# Designing a minibinder for a bacterial amino-acid acetyltransferase

The target is a bacterial amino-acid acetyltransferase, or possibly one domain of it: MEEKSIFRDAEQADWPAIEALLQSAALPLDGARECLANFIVGEADGALCCVAGFEHYGRHGLLRSVAVSESMRGRGVGERLLDAIKFRANSHRISSLYLLTTTASHFFVSRGFTHIERVEVPIAVHASLEFKGVCPASANAMVAYLN

Starting binder: DEDRIIFYLREFAKMSPEEALEFVKWKAGDRFDESKFREYLEARKAGDEKRALEAFRKLIKLFFFN

Folding the sequences together gives this model.
Amino acid sequence: MEEKSIFRDAEQADWPAIEALLQSAALPLDGARECLANFIVGEADGALCCVAGFEHYGRHGLLRSVAVSESMRGRGVGERLLDAIKFRANSHRISSLYLLTTTASHFFVSRGFTHIERVEVPIAVHASLEFKGVCPASANAMVAYLN
Amino acid sequence: DEDRIIFYLREFAKMSPEEALEFVKWKAGDRFDESKFREYLEARKAGDEKRALEAFRKLIKLFFFN
């Protein structure tokens, strides 16, 4: 019996589909392609249905580019995707995973993230383009501790 | 959930044996169980995918305590 996950490493050839997912979710593209090595994608019926990635800052990570296609929403894919990306981050010795969000706070709260002030995000993470204007100043900061 | 465990195993298998040992010790702390780790490693070295998965299930319980 062959056992497989729907999730796999993102590859450069996936970029057009990743771009489409991010655009449909109104998420920024800036910096995403440059860190695809830390991204995972999910497939259903031969097509990408979801994506998540992170930027690596020592023992801290910045979760970004989390999107699930409309056709796959409500099926637990988002929860599984977050668990997958958290495990990947943790396997790279990241112990705290941060994010900025404007509209998805409830989704992340139910999945182990808590609100923090943006100034409480470690200074190294502020190097991200997301903190430098790519994400709106109104975006809420959140953190999950992975230990 | 089977999908999660399969993904976790795939990620774990990317580590060298030494890296995997260090990771399990880091995650499990005082709960580290050498015999569970050795069983996983033996199954992995043998290429026995089913045995490796079953050993991995027991091993990752050391990571999740609540």
């Amino acid at each position: 019996m062959e056992e497989k996950s729907i999730f796999r490493d993102a590859e450069q050839a996936d970029w057009p589909a990743i771009e489409a997912l991010l655009q449909s979710a109104a998420l920024p593209l800036d910096g995403a392609r440059e860190c695809l090595a830390n991204f995972i994608v999910g497939e259903a019926d031969g097509a990408l249905c979801c994506v998540a990635g992170f930027e690596h800052y020592g023992r801290h990570g910045l979760l970004r580019s989390v999107a699930v296609s409309e056709s796959m929403r409500g099926r637990g894919v988002g929860e599984r995707l977050l668990d997958a990306i958290k495990f990947r981050a943790n396997s790279h010795r990241i112990s705290s995973l941060y994010l900025l969000t404007t509209t998805a706070s409830h989704f992340f709260v139910s999945r182990g993230f808590t609100h923090i002030e943006r100034v409480e995000v470690p200074i190294a993470v502020h190097a991200s383009l997301e903190f430098k204007g790519v994400c709106p100043a109104s975006a809420n900061a959140m953190v999950a501790y992975l230990n | 959930d089977e999908d999660r465990i399969i993904f976790y195993l795939r990620e774990f298998a990317k580590m060298s044996p030494e890296e995997a040992l260090e990771f399990v010790k880091w995650k499990a702390g005082d709960r580290f169980d050498e015999s569970k780790f050795r069983e996983y490693l033996e199954a992995r070295k043998a290429g026995d995918e089913k045995r490796a998965l079953e050993a991995f299930r027991k091993l990752i319980k050391l990571f999740f305590f609540n």

All structures and binding effects described here are model predictions, not experimental findings.

## Design 1

Problem: How does D3E + F23I + W26Q compare with the starting binder?

Solution: Predicted binding is weaker, so the start remains the current lead. In binder helix 1, D3 hydrogen-bonds to target S5 and the backbone of target I6. The longer glutamate makes neither bond, suggesting that reach matters as well as charge. In helix 2, I23 still meets target S91 and adds F87, but Q26 loses the tryptophan's packing against target N90 and R93.

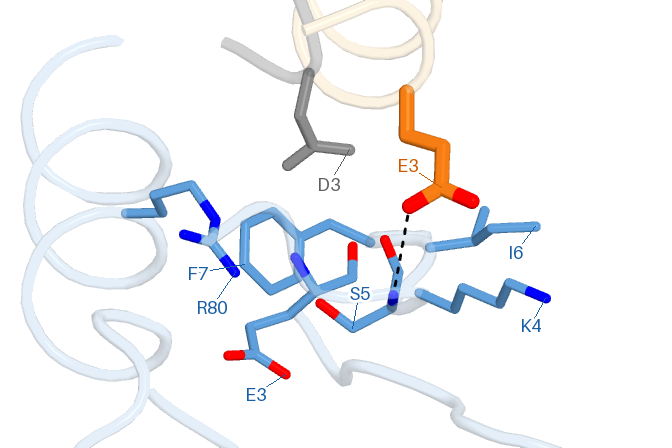
D3E beside target S5, I6 and F7, with the old side chain gray, the new one orange and target residues blue. These views use one predicted model apiece and draw its polar contacts as dashes; the text counts only contacts that most of the models share.

## Design 2

Problem: What does R4M + W26R + K50E do?

Solution: It gives a predicted gain and becomes the current lead. Binder position 4 trades salt bridges with target E79 and D83 for broader packing, as methionine lies against target F7, R80, D83 and A84. A flexible hydrophobic chain plausibly suits this partly nonpolar patch. Binder R26 hydrogen-bonds to the backbone of target N147, despite the like charge of nearby R93, while position 50 in helix 4 stays off the interface. No mutation can be credited alone.

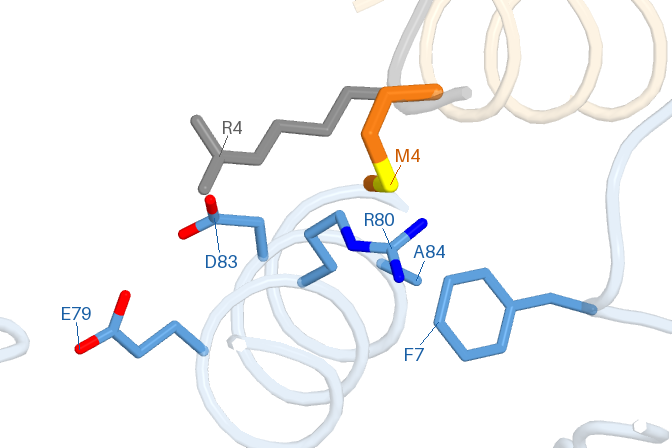
R4M among target F7, E79, R80, D83 and A84.

## Design 3

Problem: How does D1A + F23A + F64Y fare?

Solution: It comes out far behind in the prediction, with no reliable pose. In the current lead, D1 pairs with target R80, F23 covers target F87, N90 and S91, and F64 reaches F87 from helix 4. The alanines remove a charge and a ring, which probably undermines these contacts.

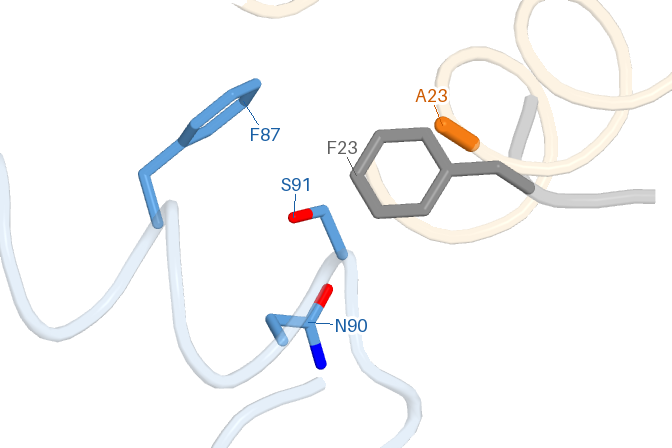
F23A with target F87, N90 and S91.

## Design 4

Problem: What follows from M4R + I6E + K27Y?

Solution: A large predicted loss follows. Binder R4 regains a salt bridge with target D83 but leaves target F7 and A84. Binder I6 rests along target E3, K4 and S5, whereas glutamate holds no contact there, perhaps repelled by the acidic residues of this loop. Binder Y27 exchanges a hydrogen bond to target N90 for packing against F87.

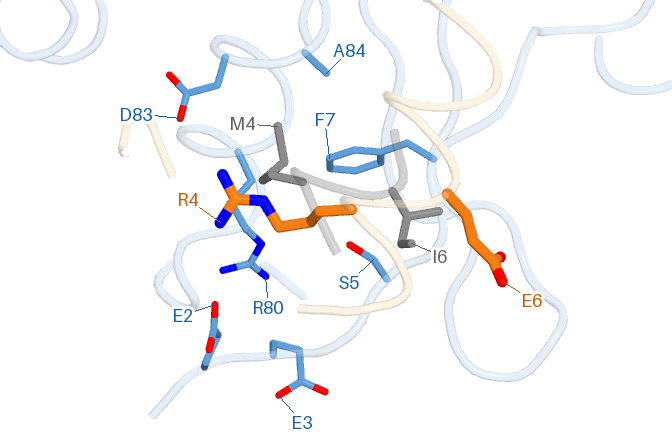
M4R + I6E near target E3, F7, R80 and D83.

## Design 5

Problem: Where does E2R + F7Y + E11K rank?

Solution: It is far inferior by the score, and its placement is uncertain. In the current lead, E2 has no lasting contact, but F7 nestles against target F7, I40 and A84, a nonpolar site where a hydroxyl may be hard to accommodate. Binder E11 forms a salt bridge with target R88, which lysine cannot replace.

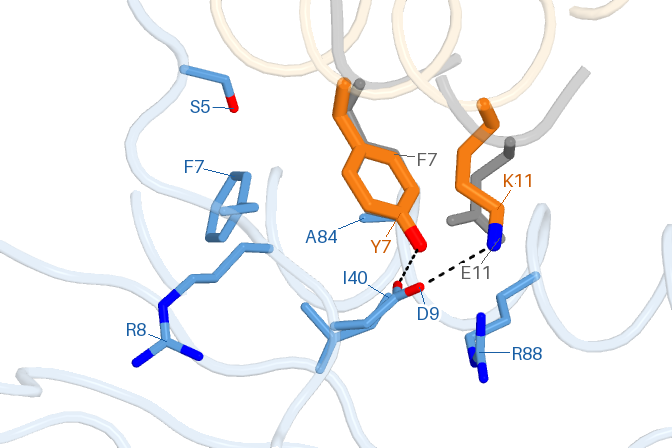
F7Y + E11K near target F7, I40, A84 and R88.

## Design 6

Problem: What is the effect of E2V + D3W + R10W?

Solution: Predicted binding is much weaker, and no dependable complex emerges. Binder E2 and R10 have little contact to lose. Binder D3, however, hydrogen-bonds to target S5 and I6 and pairs with target R80, a polar network that a bulky, uncharged tryptophan is unlikely to preserve.

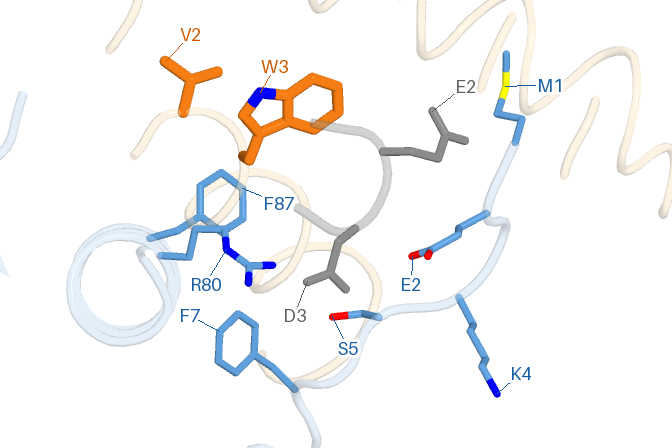
D3W + E2V overlaid on the earlier pose, near target K4, S5 and R80.

## Design 7

Problem: How does I6R + M15K + K27Y compare with the current lead?

Solution: The predicted loss is large. Binder R6 only grazes target E3, where isoleucine lies along three residues. Yet K15, in the loop after helix 1, adds a hydrogen bond to the backbone of target S91, and Y27 keeps one to target N90. The contacts do not readily explain so large a drop.

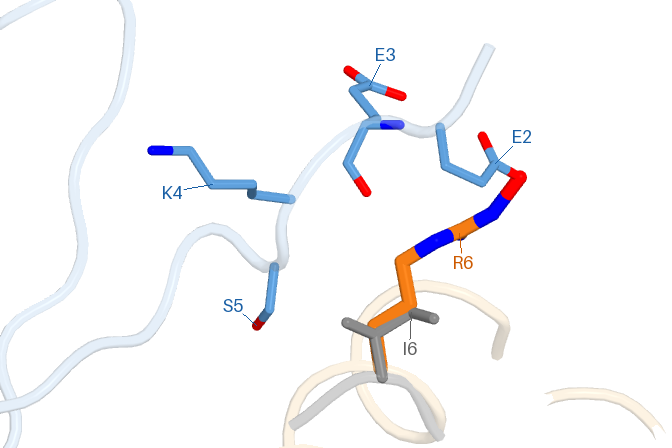
I6R beside target E2, E3, K4 and S5.

## Design 8

Problem: What happens with D1T + F7E + F64Q?

Solution: The design falls far behind in the prediction and cannot be placed reliably. F7E would push a charge into the nonpolar site formed by target F7, I40 and A84, probably at a high cost in lost hydration. The other mutations remove a charge that pairs with target R80 and a ring that meets target F87.

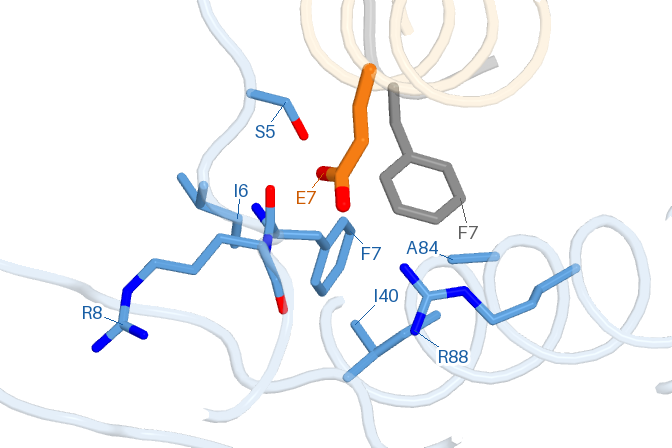
F7E overlaid on the earlier pose, near target F7, I40 and A84.

## Design 9

Problem: How does Y8W + E11R + K14H perform?

Solution: By the score it is greatly inferior, with no trustworthy pose. Helix 1 of the current lead offers complementary charges, E11 to target R88 and K14 to target D9. Arginine reverses the first and mostly neutral histidine likely weakens the second. Tryptophan also enlarges a ring that rests on target F87.

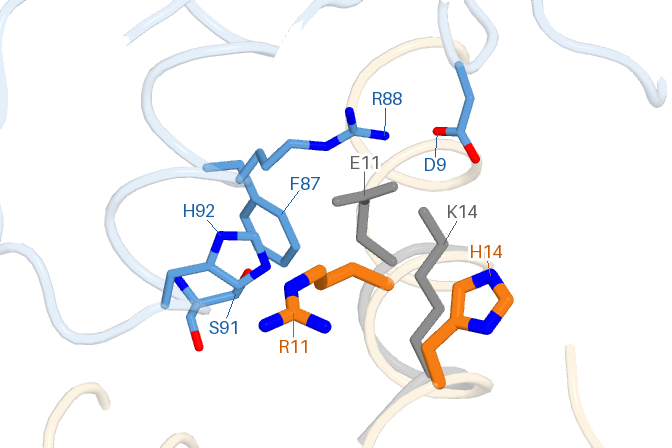
E11R + K14H overlaid on the earlier pose, near target D9, F87 and R88.

## Design 10

Problem: What does M4R + L9F + R10S bring?

Solution: It brings a large predicted loss. Binder R4 again pairs with target D83 while giving up target F7 and A84, suggesting that the salt bridge is a poor substitute for nonpolar packing. Binder position 9 stays off the interface, and S10 sheds only faint contacts, though either could affect the binder's fold.

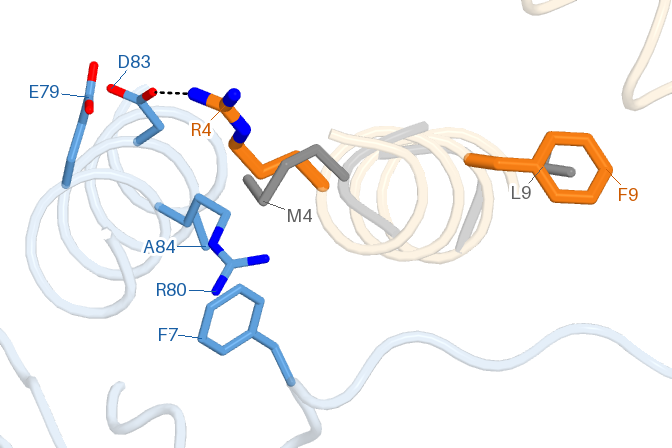
M4R + L9F with target F7, R80, D83 and A84.

## Design 11

Problem: Where does E11R + F12I + F23P stand?

Solution: Predicted binding is far weaker, and the pose is unresolved. Binder F12 has no stable target contact to lose, but R11 would face the like charge of target R88. Proline removes the ring covering target F87, N90 and S91 and may also distort helix 2.

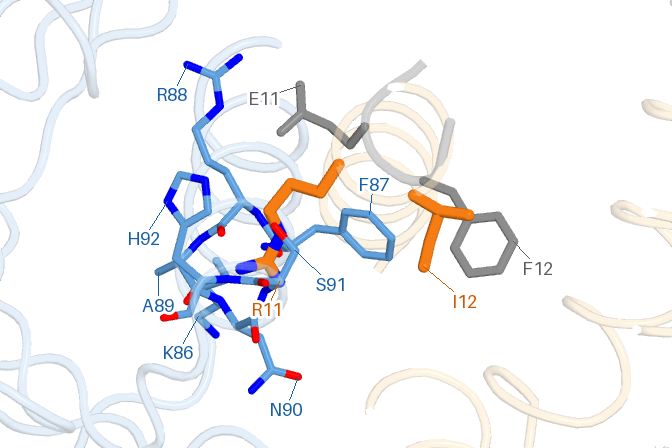
E11R + F12I overlaid on the earlier pose, near target F87, R88 and S91.

## Design 12

Problem: What results from E2N + F7N + K14I?

Solution: The result is far inferior by the score, without a credible pose. Small, polar asparagine probably cannot fill the site beside target F7, I40 and A84 as phenylalanine does. Isoleucine also cannot keep the salt bridge from binder K14 to target D9.

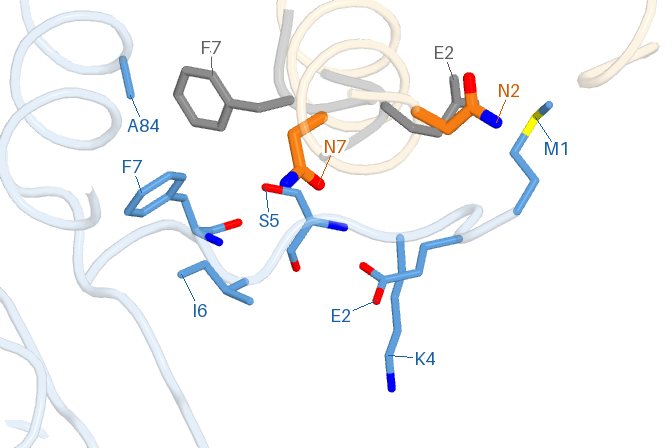
F7N + E2N overlaid on the earlier pose, near target S5, F7 and A84.

## Design 13

Problem: How does E11Y + M15Y + F23N fare?

Solution: It comes out far behind in the prediction, leaving the new contacts uncertain. The binder loses its acidic partner for target R88 and its helix 2 ring against target F87, while position 15 grows bulkier beside target S91. Any of these could contribute.

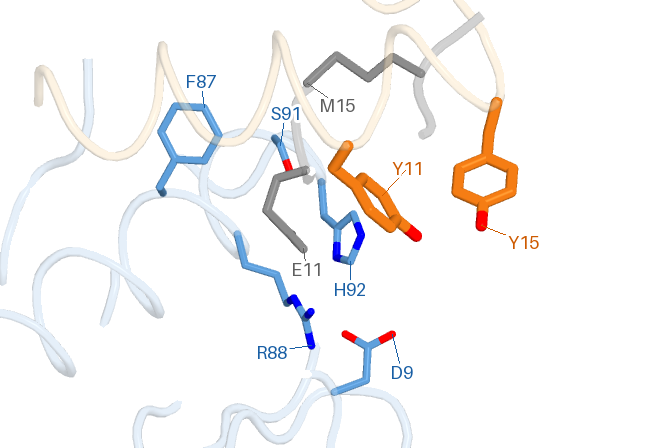
E11Y + M15Y overlaid on the earlier pose, near target F87, R88 and S91.

## Design 14

Problem: What is the effect of M4T + I6E + R26W?

Solution: There is a large predicted loss. Binder W26 recovers its packing against target N90 and R93, but the short T4 only skims the patch that methionine covers. Binder E6 hydrogen-bonds to the backbone of target S5 yet sits close to target E2, where repulsion may add to the cost.

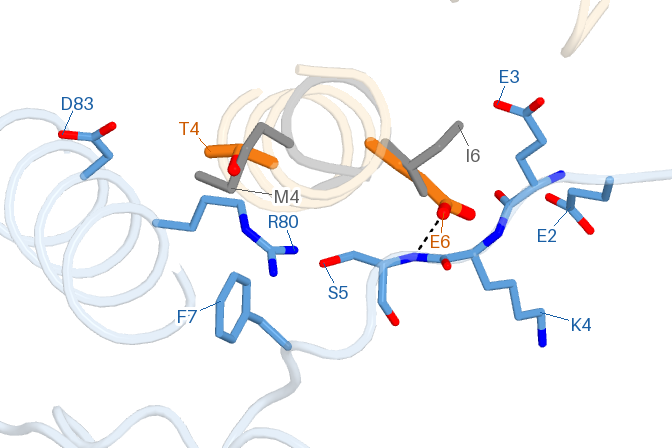
I6E + M4T near target E2, S5, F7 and R80.

## Design 15

Problem: Where does I6R + R10S + F12M rank?

Solution: It is superior by the score and becomes the current lead. Binder R6 lies against target E3 and K4 and hydrogen-bonds to the E3 backbone, which isoleucine's side chain cannot do. Binder S10 makes no lasting contact, and M12 brushes target F87. I6R and R10S also occur in designs 7 and 10, respectively, so a combination's loss need not apply to each of its mutations.

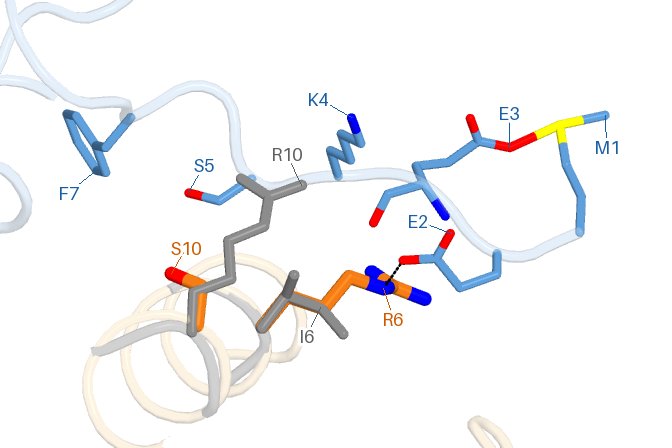
I6R + R10S beside target E3, K4, S5 and F7.

## Design 16

Problem: What happens with M15L + E49T + F63M?

Solution: Predicted binding is stronger, and all three mutations join the current lead. Binder L15 has less contact with target S91 than methionine does, and position 49 remains off the interface. In helix 4, position 63 lets go of target F87, while binder M12 and F64 settle against it. This repacking may help, but binder R6 and R26 each lose a hydrogen bond, so the contacts give no clear explanation.

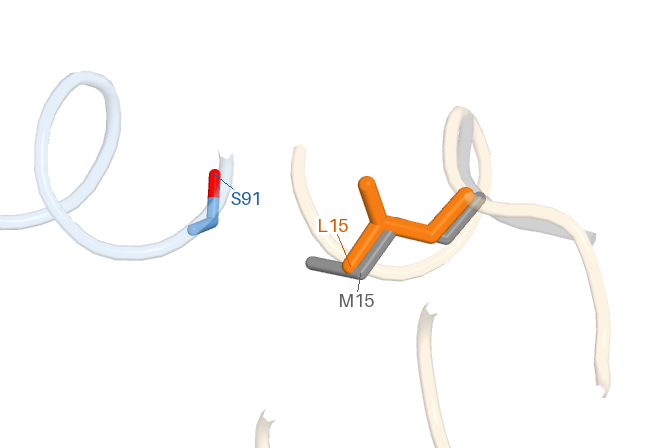
M15L beside target S91.

## Design 17

Problem: How does L21F + E22D + F64M perform?

Solution: Predicted binding is essentially unchanged, and the current lead stays. The shorter binder D22 loses glutamate's salt bridge with target R93, M64 still meets target F87, and position 21 stays off the interface. The bridge may be dispensable, unless another mutation offsets its loss.

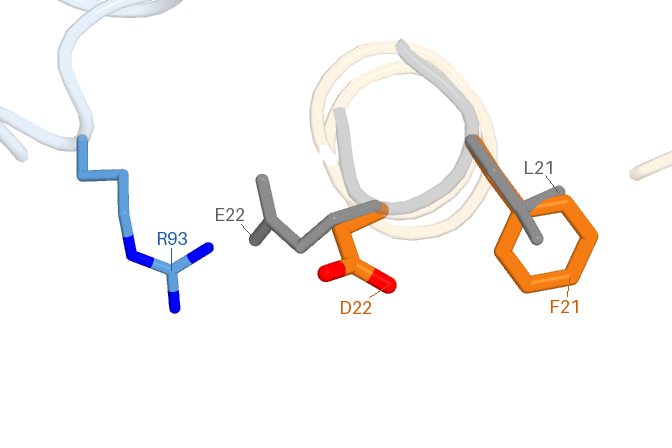
E22D + L21F with target R93.

## Design 18

Problem: What does M4A + R6Y + K27I do?

Solution: It lands far behind in the prediction. Binder A4 no longer reaches the patch around target F7 and A84, and Y6 loses the salt bridge that R6 now makes with target E3. Binder I27 touches target N147 but cannot make lysine's hydrogen bonds to target N90 and the L146 backbone. All three plausibly contribute.

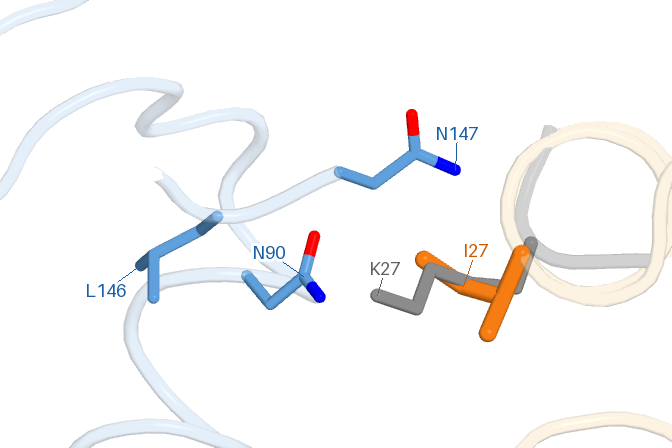
K27I near target N90, L146 and N147.

## The final design

Design 16 is the best overall, with far stronger predicted binding than the start. It carries R4M + I6R + R10S + F12M + M15L + W26R + E49T + K50E + F63M.

Final sequence: DEDMIRFYLSEMAKLSPEEALEFVKRKAGDRFDESKFREYLEARKAGDTERALEAFRKLIKLMFFN

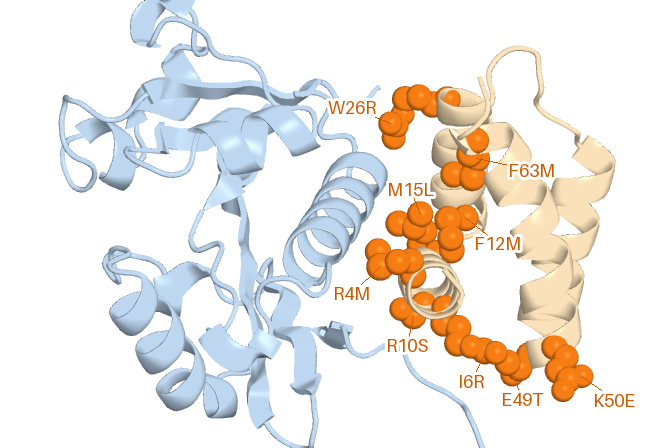
The final complex, with the target pale blue, the binder pale orange and side chains that differ from the start as orange spheres.

## What this target wants from a binder

The predictions favor a hydrophobic center edged with matched polar groups, although every design changes three residues, so single-position preferences are inferences. Binder position 4 appears to need a long nonpolar chain such as methionine, and position 7 a phenylalanine, together covering target F7, I40 and A84. Binder Y8, M12, F23 and F64 surround target F87, with methionine apparently tolerated at 64.

Around this center, the favored binder pairs D1 and D3 with target R80, R6 with target E3, E11 with target R88, and K14 with target D9. Binder D3 and K27 supply hydrogen bonds near target S5 and N90, respectively, while the bridge from binder E22 to target R93 seems less important.

The predictions disfavor designs with arginine or short residues at binder position 4, glutamate at 6, or polar groups at 7. They also argue against giving up the aspartate at 3, the negative charge at 11, the ring at 23, or the lysines at 14 and 27.